Designing an antibody Fv against a clostridial HMA domain

How does a binder grip a surface that offers little but backbone and small side chains in one stretch, and charges of both signs on either side? That is the problem posed by this largely helical site on an HMA domain-containing protein from Clostridia.

Target sequence: MKTYKCEEMMCEGCVNRIKKGLDGAGIKNTVDLSVKTVTIDGDKDCEAAAVEILDDLGFSAVEV

Starting antibody Fv: VH: QVQLQQSGAEVMKPGASVKISCKGTGYKFILDAIEWVKQRPGHGLERIGEIYPLTGKTNYNEKFRGKATFTADKSSKTAYMQLSSLTSEDSAVYYCARQDYPDYSLDYWGQGTSVTVSS VL: DVLMTQTPLSLPVSLGDQASISCRSSQSLLDLLGDDMLEWYLQKPGQSPKLLIYKGSIRASGVPDRFSGSGSGTDFTLKISRVEAEDLGVYYCFQSFSYPYTFGGGTKLEIK

Computed backbone of the complex, before any changes:
Amino acid sequence: MKTYKCEEMMCEGCVNRIKKGLDGAGIKNTVDLSVKTVTIDGDKDCEAAAVEILDDLGFSAVEV
Amino acid sequence: QVQLQQSGAEVMKPGASVKISCKGTGYKFILDAIEWVKQRPGHGLERIGEIYPLTGKTNYNEKFRGKATFTADKSSKTAYMQLSSLTSEDSAVYYCARQDYPDYSLDYWGQGTSVTVSS
Amino acid sequence: DVLMTQTPLSLPVSLGDQASISCRSSQSLLDLLGDDMLEWYLQKPGQSPKLLIYKGSIRASGVPDRFSGSGSGTDFTLKISRVEAEDLGVYYCFQSFSYPYTFGGGTKLEIK
């Protein structure tokens, strides 16, 4: 389980885009706008895929 | 070029099992779900369910729970559907389709696999 | 489950006619991003289905502009401004809003 800080996450629209993209790949996730974090519940392949998806959506992902 | 290549036609006896393959090429196989769809002759499209190759997560239409079983092999980029305890009601064309992770659309479809169950 | 109701079941037309196909869902398909999670597929005789329209109104790549999708929420329409012979087949709507994802019953477009 890994948590990433996404500084570009500014509103609920961003949250919804992130969840929809991660859900579309079958990745268990929790998105918290108040601290701008995305938590991934999965293996290393899931973590790598999540970072790739976040990047494709326009979000940087810094491990916290 | 995104392509989904399905295994060939099958003629089966009642009570047998069959396994259909769907190989995805030209895209990152693990990022998108594979949907399985049934079409009996003269009937519409009926969704069986999906598998997420990344996680192995599956979702089945309740009608097909116990009938269909999905697996995926990330290294060979191949999804599989097994149909068990075949009856004449299982005679159909079976499609796989890619559901892309951003738009949830079924943008690429396999050519279909005909399964005929004869008594 | 989301019920998808298509009308008509069969639509005989002459070449060059406008055709209109309706799809109704038992619940709104509008997601939190403002997208209608509704697609249209065409299955030509002897072929696999092909994506025509997604998000209610966006044409997939390579789809002629004589195809248009409209509607929102629960009521959706596919229009063909001038039917051509290659448009024959069965049209399906599909919702990708809520599990289990479901197809409509299909509308057969045929030349009379």

Nothing here is measured in a lab: the structures are computed, and each effect is judged by how a structure prediction model scores the interface.

Binder residues are marked HC (heavy chain) or LC (light chain), and unmarked residues belong to the target. Numbering is sequential along each chain and follows no antibody scheme. Each variant is built on and compared with the reference, the best design so far, which begins as the starting Fv. Swaps carry forward only when their variant becomes the reference.

1. What does LC L32->I do? Prediction: The variant scores about level with the reference and is not kept. In CDR-L1, the first light-chain binding loop, leucine and isoleucine both rest against N16, and the neighboring LC L33 adds a contact with K20. The contact with N16 seems indifferent to where the side chain branches.

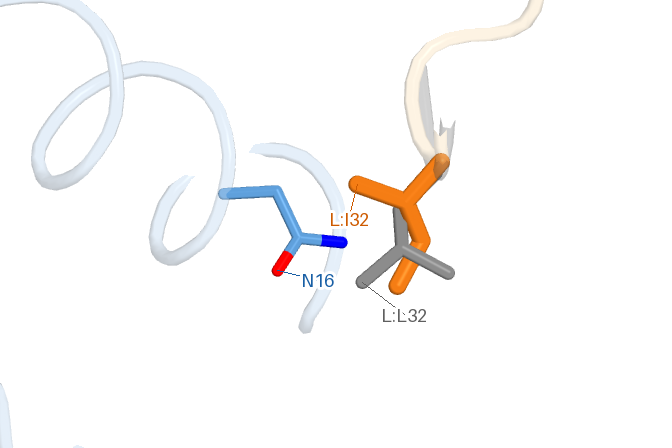
LC L32->I beside target N16, with the old side chain gray, the new one orange and the target blue, as in all close-ups. Dashes in these pictures mark polar contacts in a single prediction; a bond that most other predictions lack is treated as absent in the text.

2. How does LC D31->Q fare? Prediction: It is far inferior by the score. The CDR-L1 aspartate forms a salt bridge with K20, which glutamine reduces to a hydrogen bond. LC D35 pairs with K20 instead, but the positive LC K55 now lies near that lysine, and contacts with N16, R17 and A25 disappear. A negative charge at this particular position probably helps seat the loop.

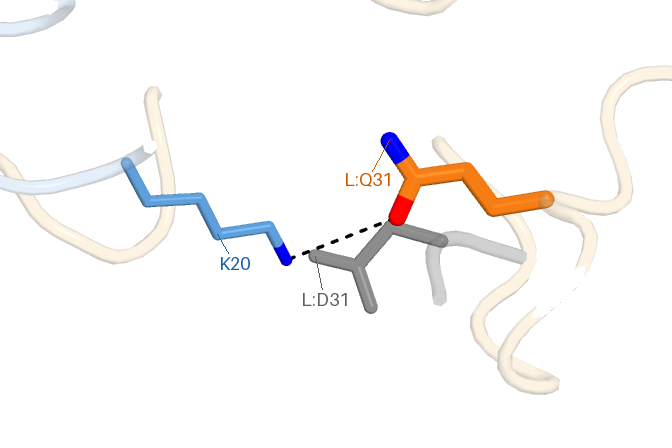
LC D31->Q with target K20.

3. What follows from HC Y52->I + LC L32->F? Prediction: A large predicted loss. In the reference, the CDR-H2 tyrosine covers G24, A25 and G26, and the leucine meets N16. The variant cannot be placed reliably, so its contacts are unknown. A flat ring suits exposed backbone and may be missed, but neither swap is tested alone.

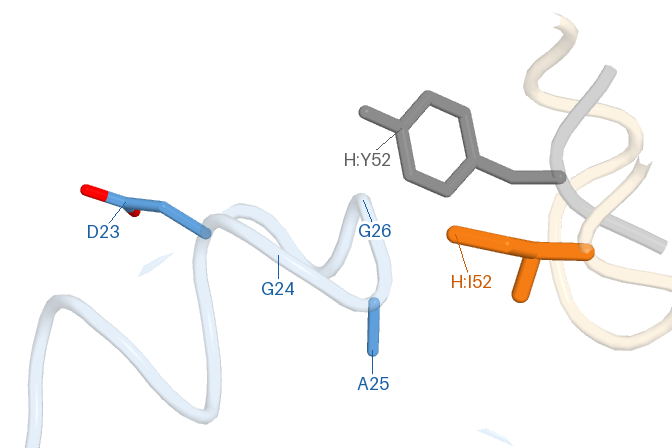
HC Y52->I with target D23, G24, A25 and G26.

4. What is the effect of HC K28->A? Prediction: The variant is expected to be a much weaker binder. The CDR-H1 lysine lies against E52 and pairs with its charge, whereas alanine makes no lasting contact. The binder shifts, gaining hydrogen bonds to the backbone of D23 and A25 but losing, among other contacts, the salt bridge from framework HC K74 to D45. The pairing with E52 plausibly anchors this edge.

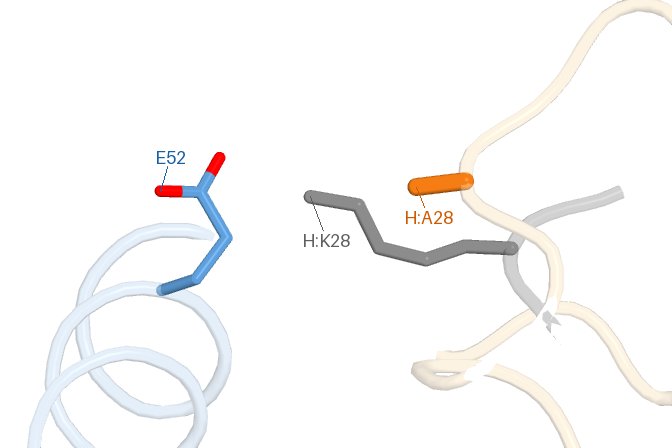
HC K28->A with target E52.

5. How does HC L31->I compare? Prediction: It scores below the reference. Leucine in CDR-H1 sits against the nonpolar A49 and I53, while isoleucine only grazes G24, A25, E52 and I53. The two are equal in size and similarly hydrophobic, so shape is the likely cause: branching next to the backbone seems to fit this helix face less well.

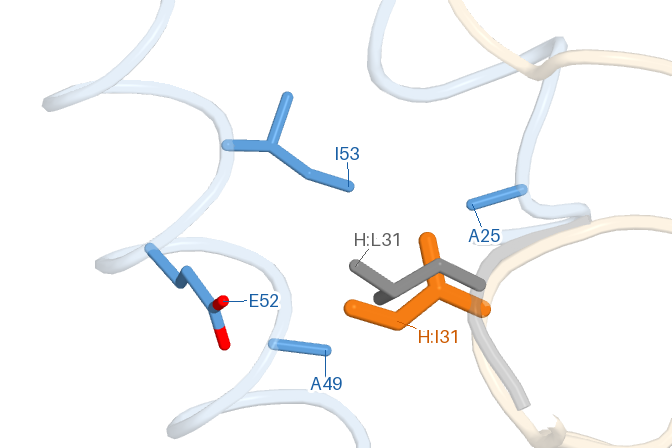
HC L31->I with target A25, A49, E52 and I53.

6. What happens with HC A33->P? Prediction: The swap is computed to be strongly unfavorable. This CDR-H1 alanine merely brushes G24, and proline has no consistent contact, a difference too small to explain the result. Proline restricts the backbone and lacks an amide hydrogen, so it may disturb the loop itself.

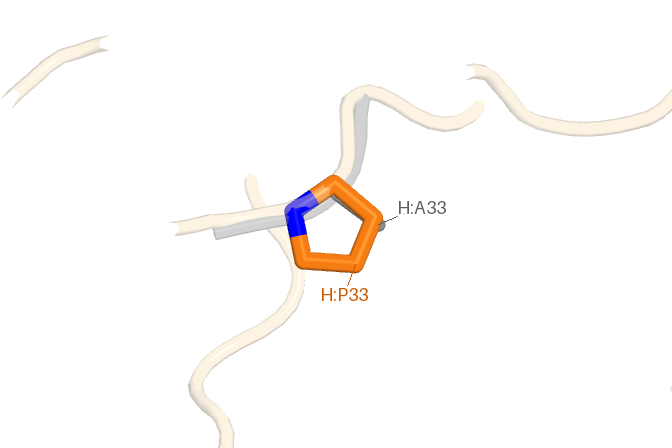
HC A33->P, with the old binder laid onto the new pose and no target residue near enough to draw.

7. Where does HC Y104->D + LC L33->T land? Prediction: Far below the reference. The CDR-H3 tyrosine lies against K20 and G24 and hydrogen-bonds to their backbone, while the CDR-L1 leucine covers N16 and R17. No dependable pose emerges for the variant. Both swaps trade nonpolar surface for a smaller polar group, and either could be responsible.

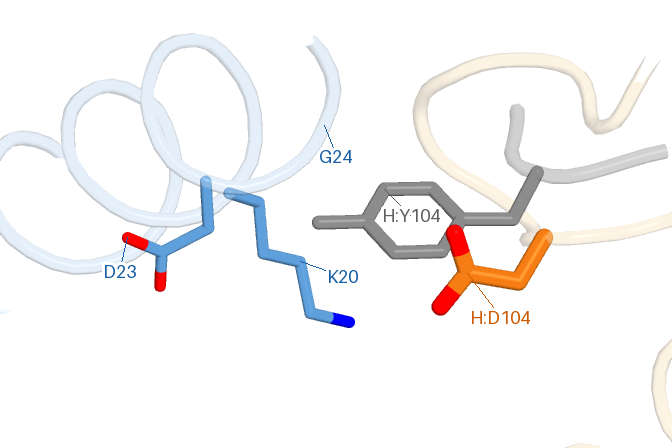
HC Y104->D with target K20, D23 and G24.

8. What does HC K28->T do? Prediction: It brings a large predicted loss. Threonine keeps neither the lysine's packing nor its salt bridge with E52, and HC Y101 loses touch with A25. Taken with the alanine variant, this suggests that polarity alone is insufficient and that the position needs length, positive charge or both.

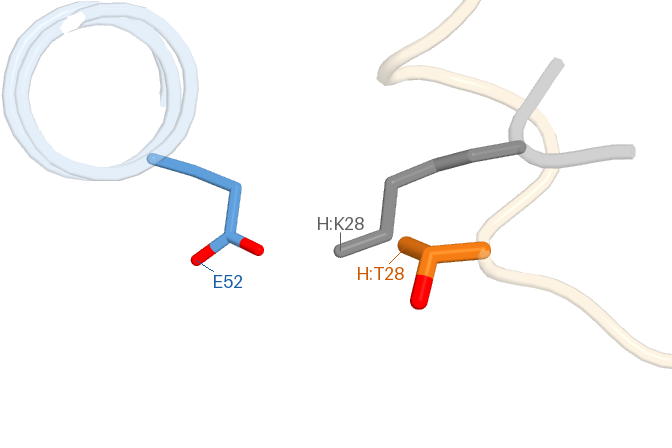
HC K28->T with target E52.

9. How does HC L31->N + HC L54->F fare? Prediction: The pair is far inferior by the score. In the reference, HC L31 meets A49 and I53, and HC L54 in CDR-H2 nestles among I27, D45, C46 and A49. The variant's placement is too uncertain to read. Asparagine may be too polar for its patch, or phenylalanine too bulky for its niche, but the effects cannot be separated.

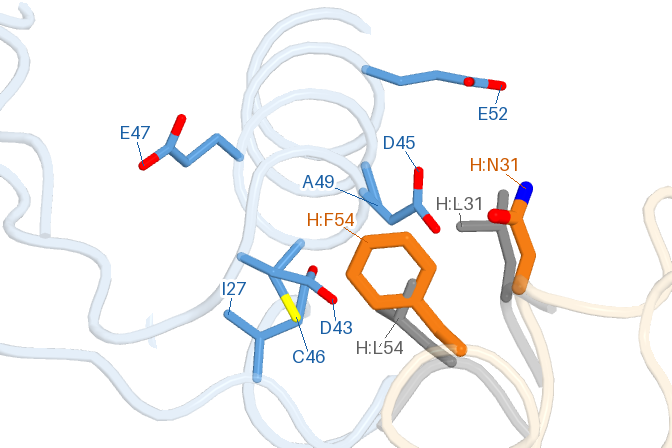
HC L31->N + HC L54->F laid onto the earlier design's pose, near target I27, D45, C46, A49 and E52.

10. What comes of LC M37->W? Prediction: The variant is expected to be a weaker binder. The CDR-L1 methionine leans on K20, and tryptophan reaches R17 as well. New contacts include a salt bridge from LC D31 to R17, but HC K28 packs less well with E52, HC L54 leaves A49, and HC K74 loses its salt bridge to D45. The large ring may win local contact at the cost of the heavy chain's fit.

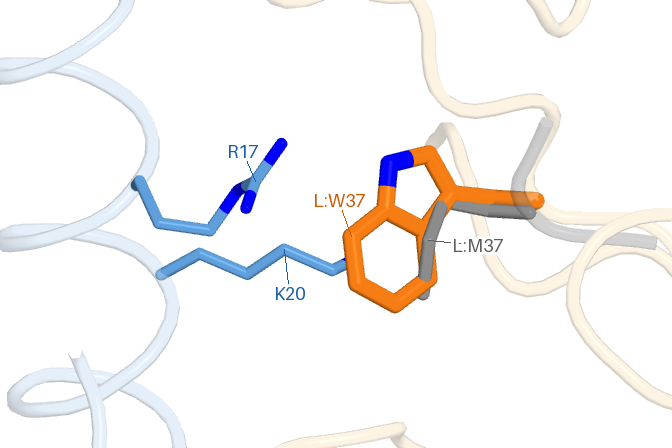
LC M37->W with target R17 and K20, the old binder laid onto the new pose.

11. What is the effect of LC D31->N? Prediction: It is computed to be strongly unfavorable. Asparagine is close to aspartate in shape but cannot form the salt bridge with K20, and the variant yields no trustworthy pose. Since both neutral amides do poorly here, charge is probably what the position supplies.

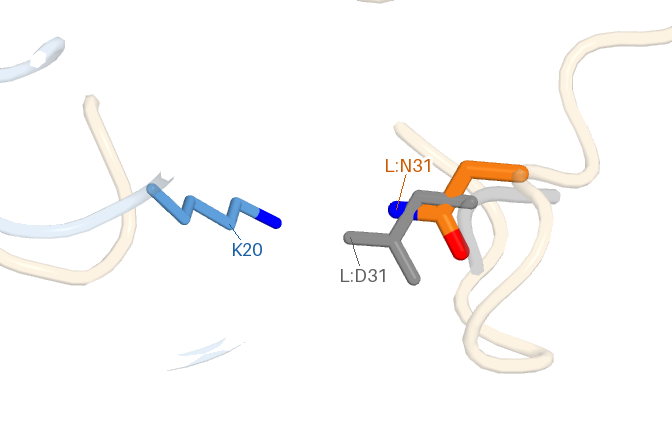
LC D31->N laid onto the earlier design's pose, with target K20.

12. How does LC D35->E + LC M37->E compare? Prediction: It is inferior by the score. Previously LC D35 has no stable contact and LC M37 rests on K20; now both CDR-L1 glutamates form salt bridges with that lysine. However, LC K55 comes close to the like charge of K20, and contacts with N16, R17 and A25 are lost. Crowding acids around one lysine may cost more in packing and displaced water than it returns.

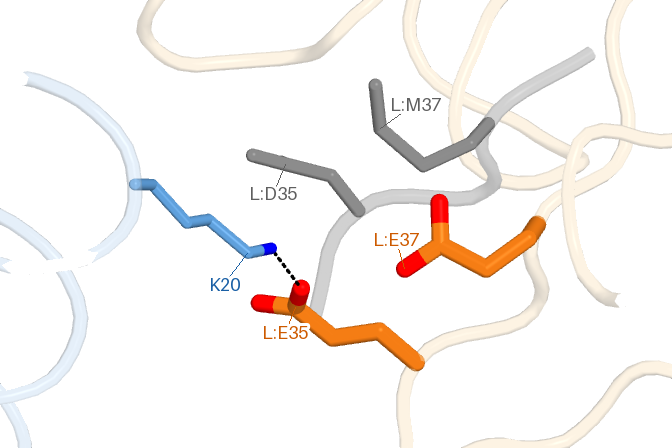
LC D35->E + LC M37->E with target K20.

13. What follows from HC Y104->L + LC L32->S? Prediction: The variant scores far below the reference. It has no reliable pose from which to read contacts. Leucine lacks the tyrosine's ring and hydroxyl for engaging K20 and G24, and serine offers N16 little surface. Both variants that replace HC Y104 fare badly, which points toward the tyrosine, although each carries a second swap.

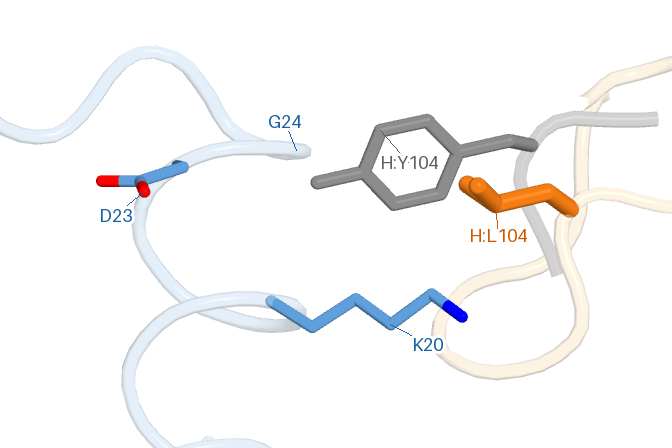
HC Y104->L with target K20, D23 and G24.

14. What happens with HC K57->E + LC I58->T? Prediction: The variant is superior by the score and becomes the reference, so both swaps carry forward. The CDR-H2 lysine has no persistent contact, and the glutamate just skims G26. LC position 58, in CDR-L2, makes no steady contact before or after. Direct contacts do not explain the gain; a changed charge balance at the rim is possible, but neither swap can be credited alone.

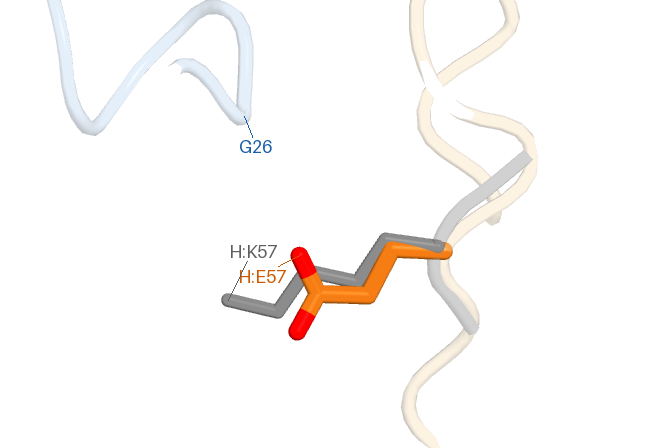
HC K57->E with target G26.

15. Where does HC Y101->L + LC D35->L land? Prediction: Far below the new reference. The CDR-H3 tyrosine spans G21, G24, A25 and I53 and hydrogen-bonds to D56, while leucine reaches only the two glycines. LC position 35 loses its faint touch on K20. HC P102 picks up that lysine, but CDR-L1 sheds contacts with N16, R17 and K20. Losing a ring that bridges two helices is a likely cause, though the second swap may contribute.

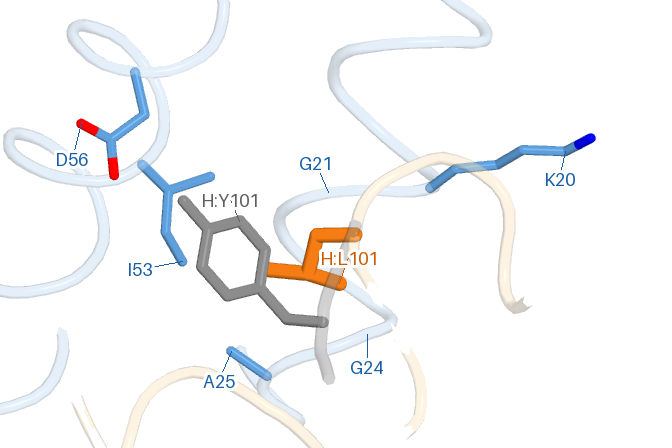
HC Y101->L with target K20, G21, G24, A25, I53 and D56.

16. How does LC L32->V fare? Prediction: It is essentially tied with the reference, which stays unchanged. Valine meets N16 as leucine does, although LC M37 slips off K20. Together with the isoleucine variant, this suggests that several aliphatic side chains can serve here.

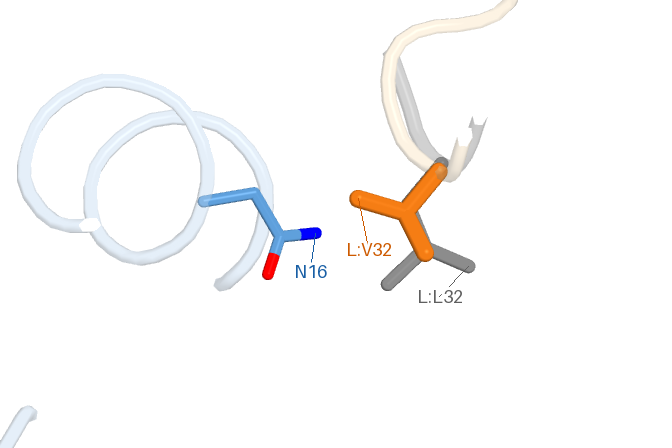
LC L32->V with target N16.

17. What does HC Y52->R do? Prediction: The variant is expected to be a much weaker binder. Tyrosine covers G24, A25 and G26, but arginine retains only G26. HC Y101 also loses G24 and A25, and HC L31 loses I53. This single swap suggests that the ring both suits the uncharged, flat patch and keeps other binder side chains in position.

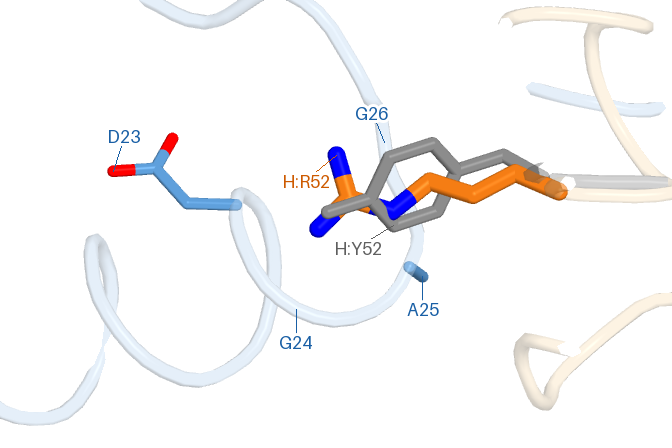
HC Y52->R with target D23, G24, A25 and G26.

18. What comes of HC P102->K? Prediction: A predicted gain, and the variant becomes the reference. The CDR-H3 proline has no lasting target contact, and lysine only brushes K20, while LC D35 gains a salt bridge to K20. Two lysines do not attract, so the benefit is probably indirect, perhaps through a freer loop. The new salt bridge may help, though it does not rescue variant 2.

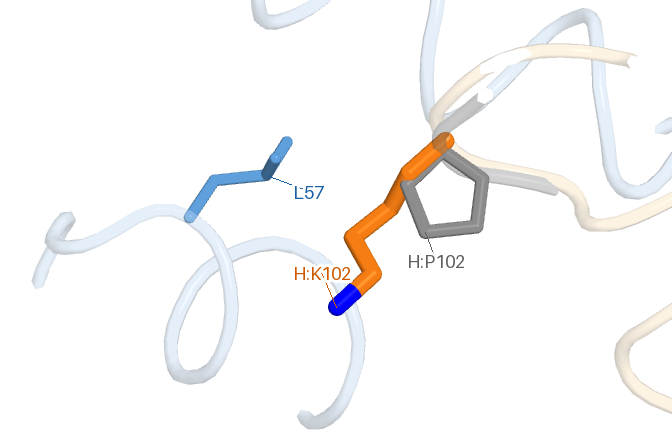
HC P102->K with target L57.

The best design overall is variant 18, which carries HC K57->E + HC P102->K + LC I58->T. It scores far above the starting Fv, and its interface is predicted with confidence.

Final sequence: VH: QVQLQQSGAEVMKPGASVKISCKGTGYKFILDAIEWVKQRPGHGLERIGEIYPLTGETNYNEKFRGKATFTADKSSKTAYMQLSSLTSEDSAVYYCARQDYKDYSLDYWGQGTSVTVSS VL: DVLMTQTPLSLPVSLGDQASISCRSSQSLLDLLGDDMLEWYLQKPGQSPKLLIYKGSTRASGVPDRFSGSGSGTDFTLKISRVEAEDLGVYYCFQSFSYPYTFGGGTKLEIK

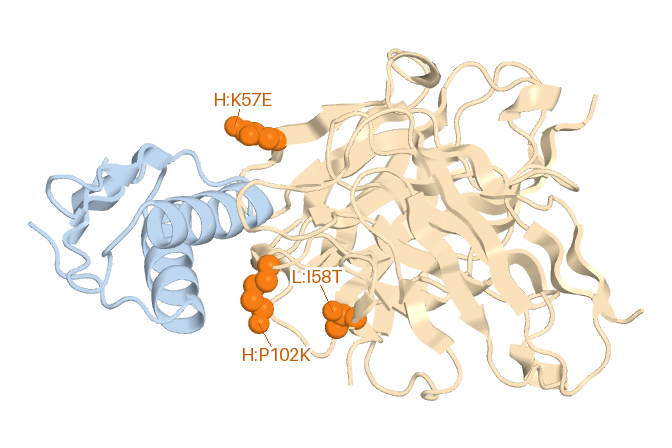
The whole final complex, with the target pale blue, the binder pale orange and the side chains that differ from the start as orange spheres.

What does this target want from a binder? Over the glycine-rich stretch from G21 to G26, the predictions favor tyrosines. HC Y52 covers G24 to G26, HC Y101 reaches across to I53 and D56, and HC Y104 hydrogen-bonds to the backbone of K20 and G24. The evidence is cleanest for HC Y52, the only one of these swapped alone. Alongside them, leucine is favored at HC 31 against I53 and, less certainly, at HC 54 among I27, D45, C46 and A49.

On the flanks, the predictions favor well-placed opposite charges: lysine at HC 28 for E52 and aspartate at LC 31 for K20. The best design also pairs HC K74 with D45 and LC D35 with K20. Around N16, R17 and K20 it uses medium-sized nonpolar side chains at LC 32, 33 and 37, with leucine, isoleucine and valine about equal at LC 32.

The predictions argue against neutralizing HC K28 or LC D31, replacing the tyrosines, placing isoleucine at HC 31 or proline at HC 33, and crowding K20 with tryptophan or a pair of glutamates. They favor keeping the central contacts and exploring nearby positions with little direct contact, which is where the predicted gains arise.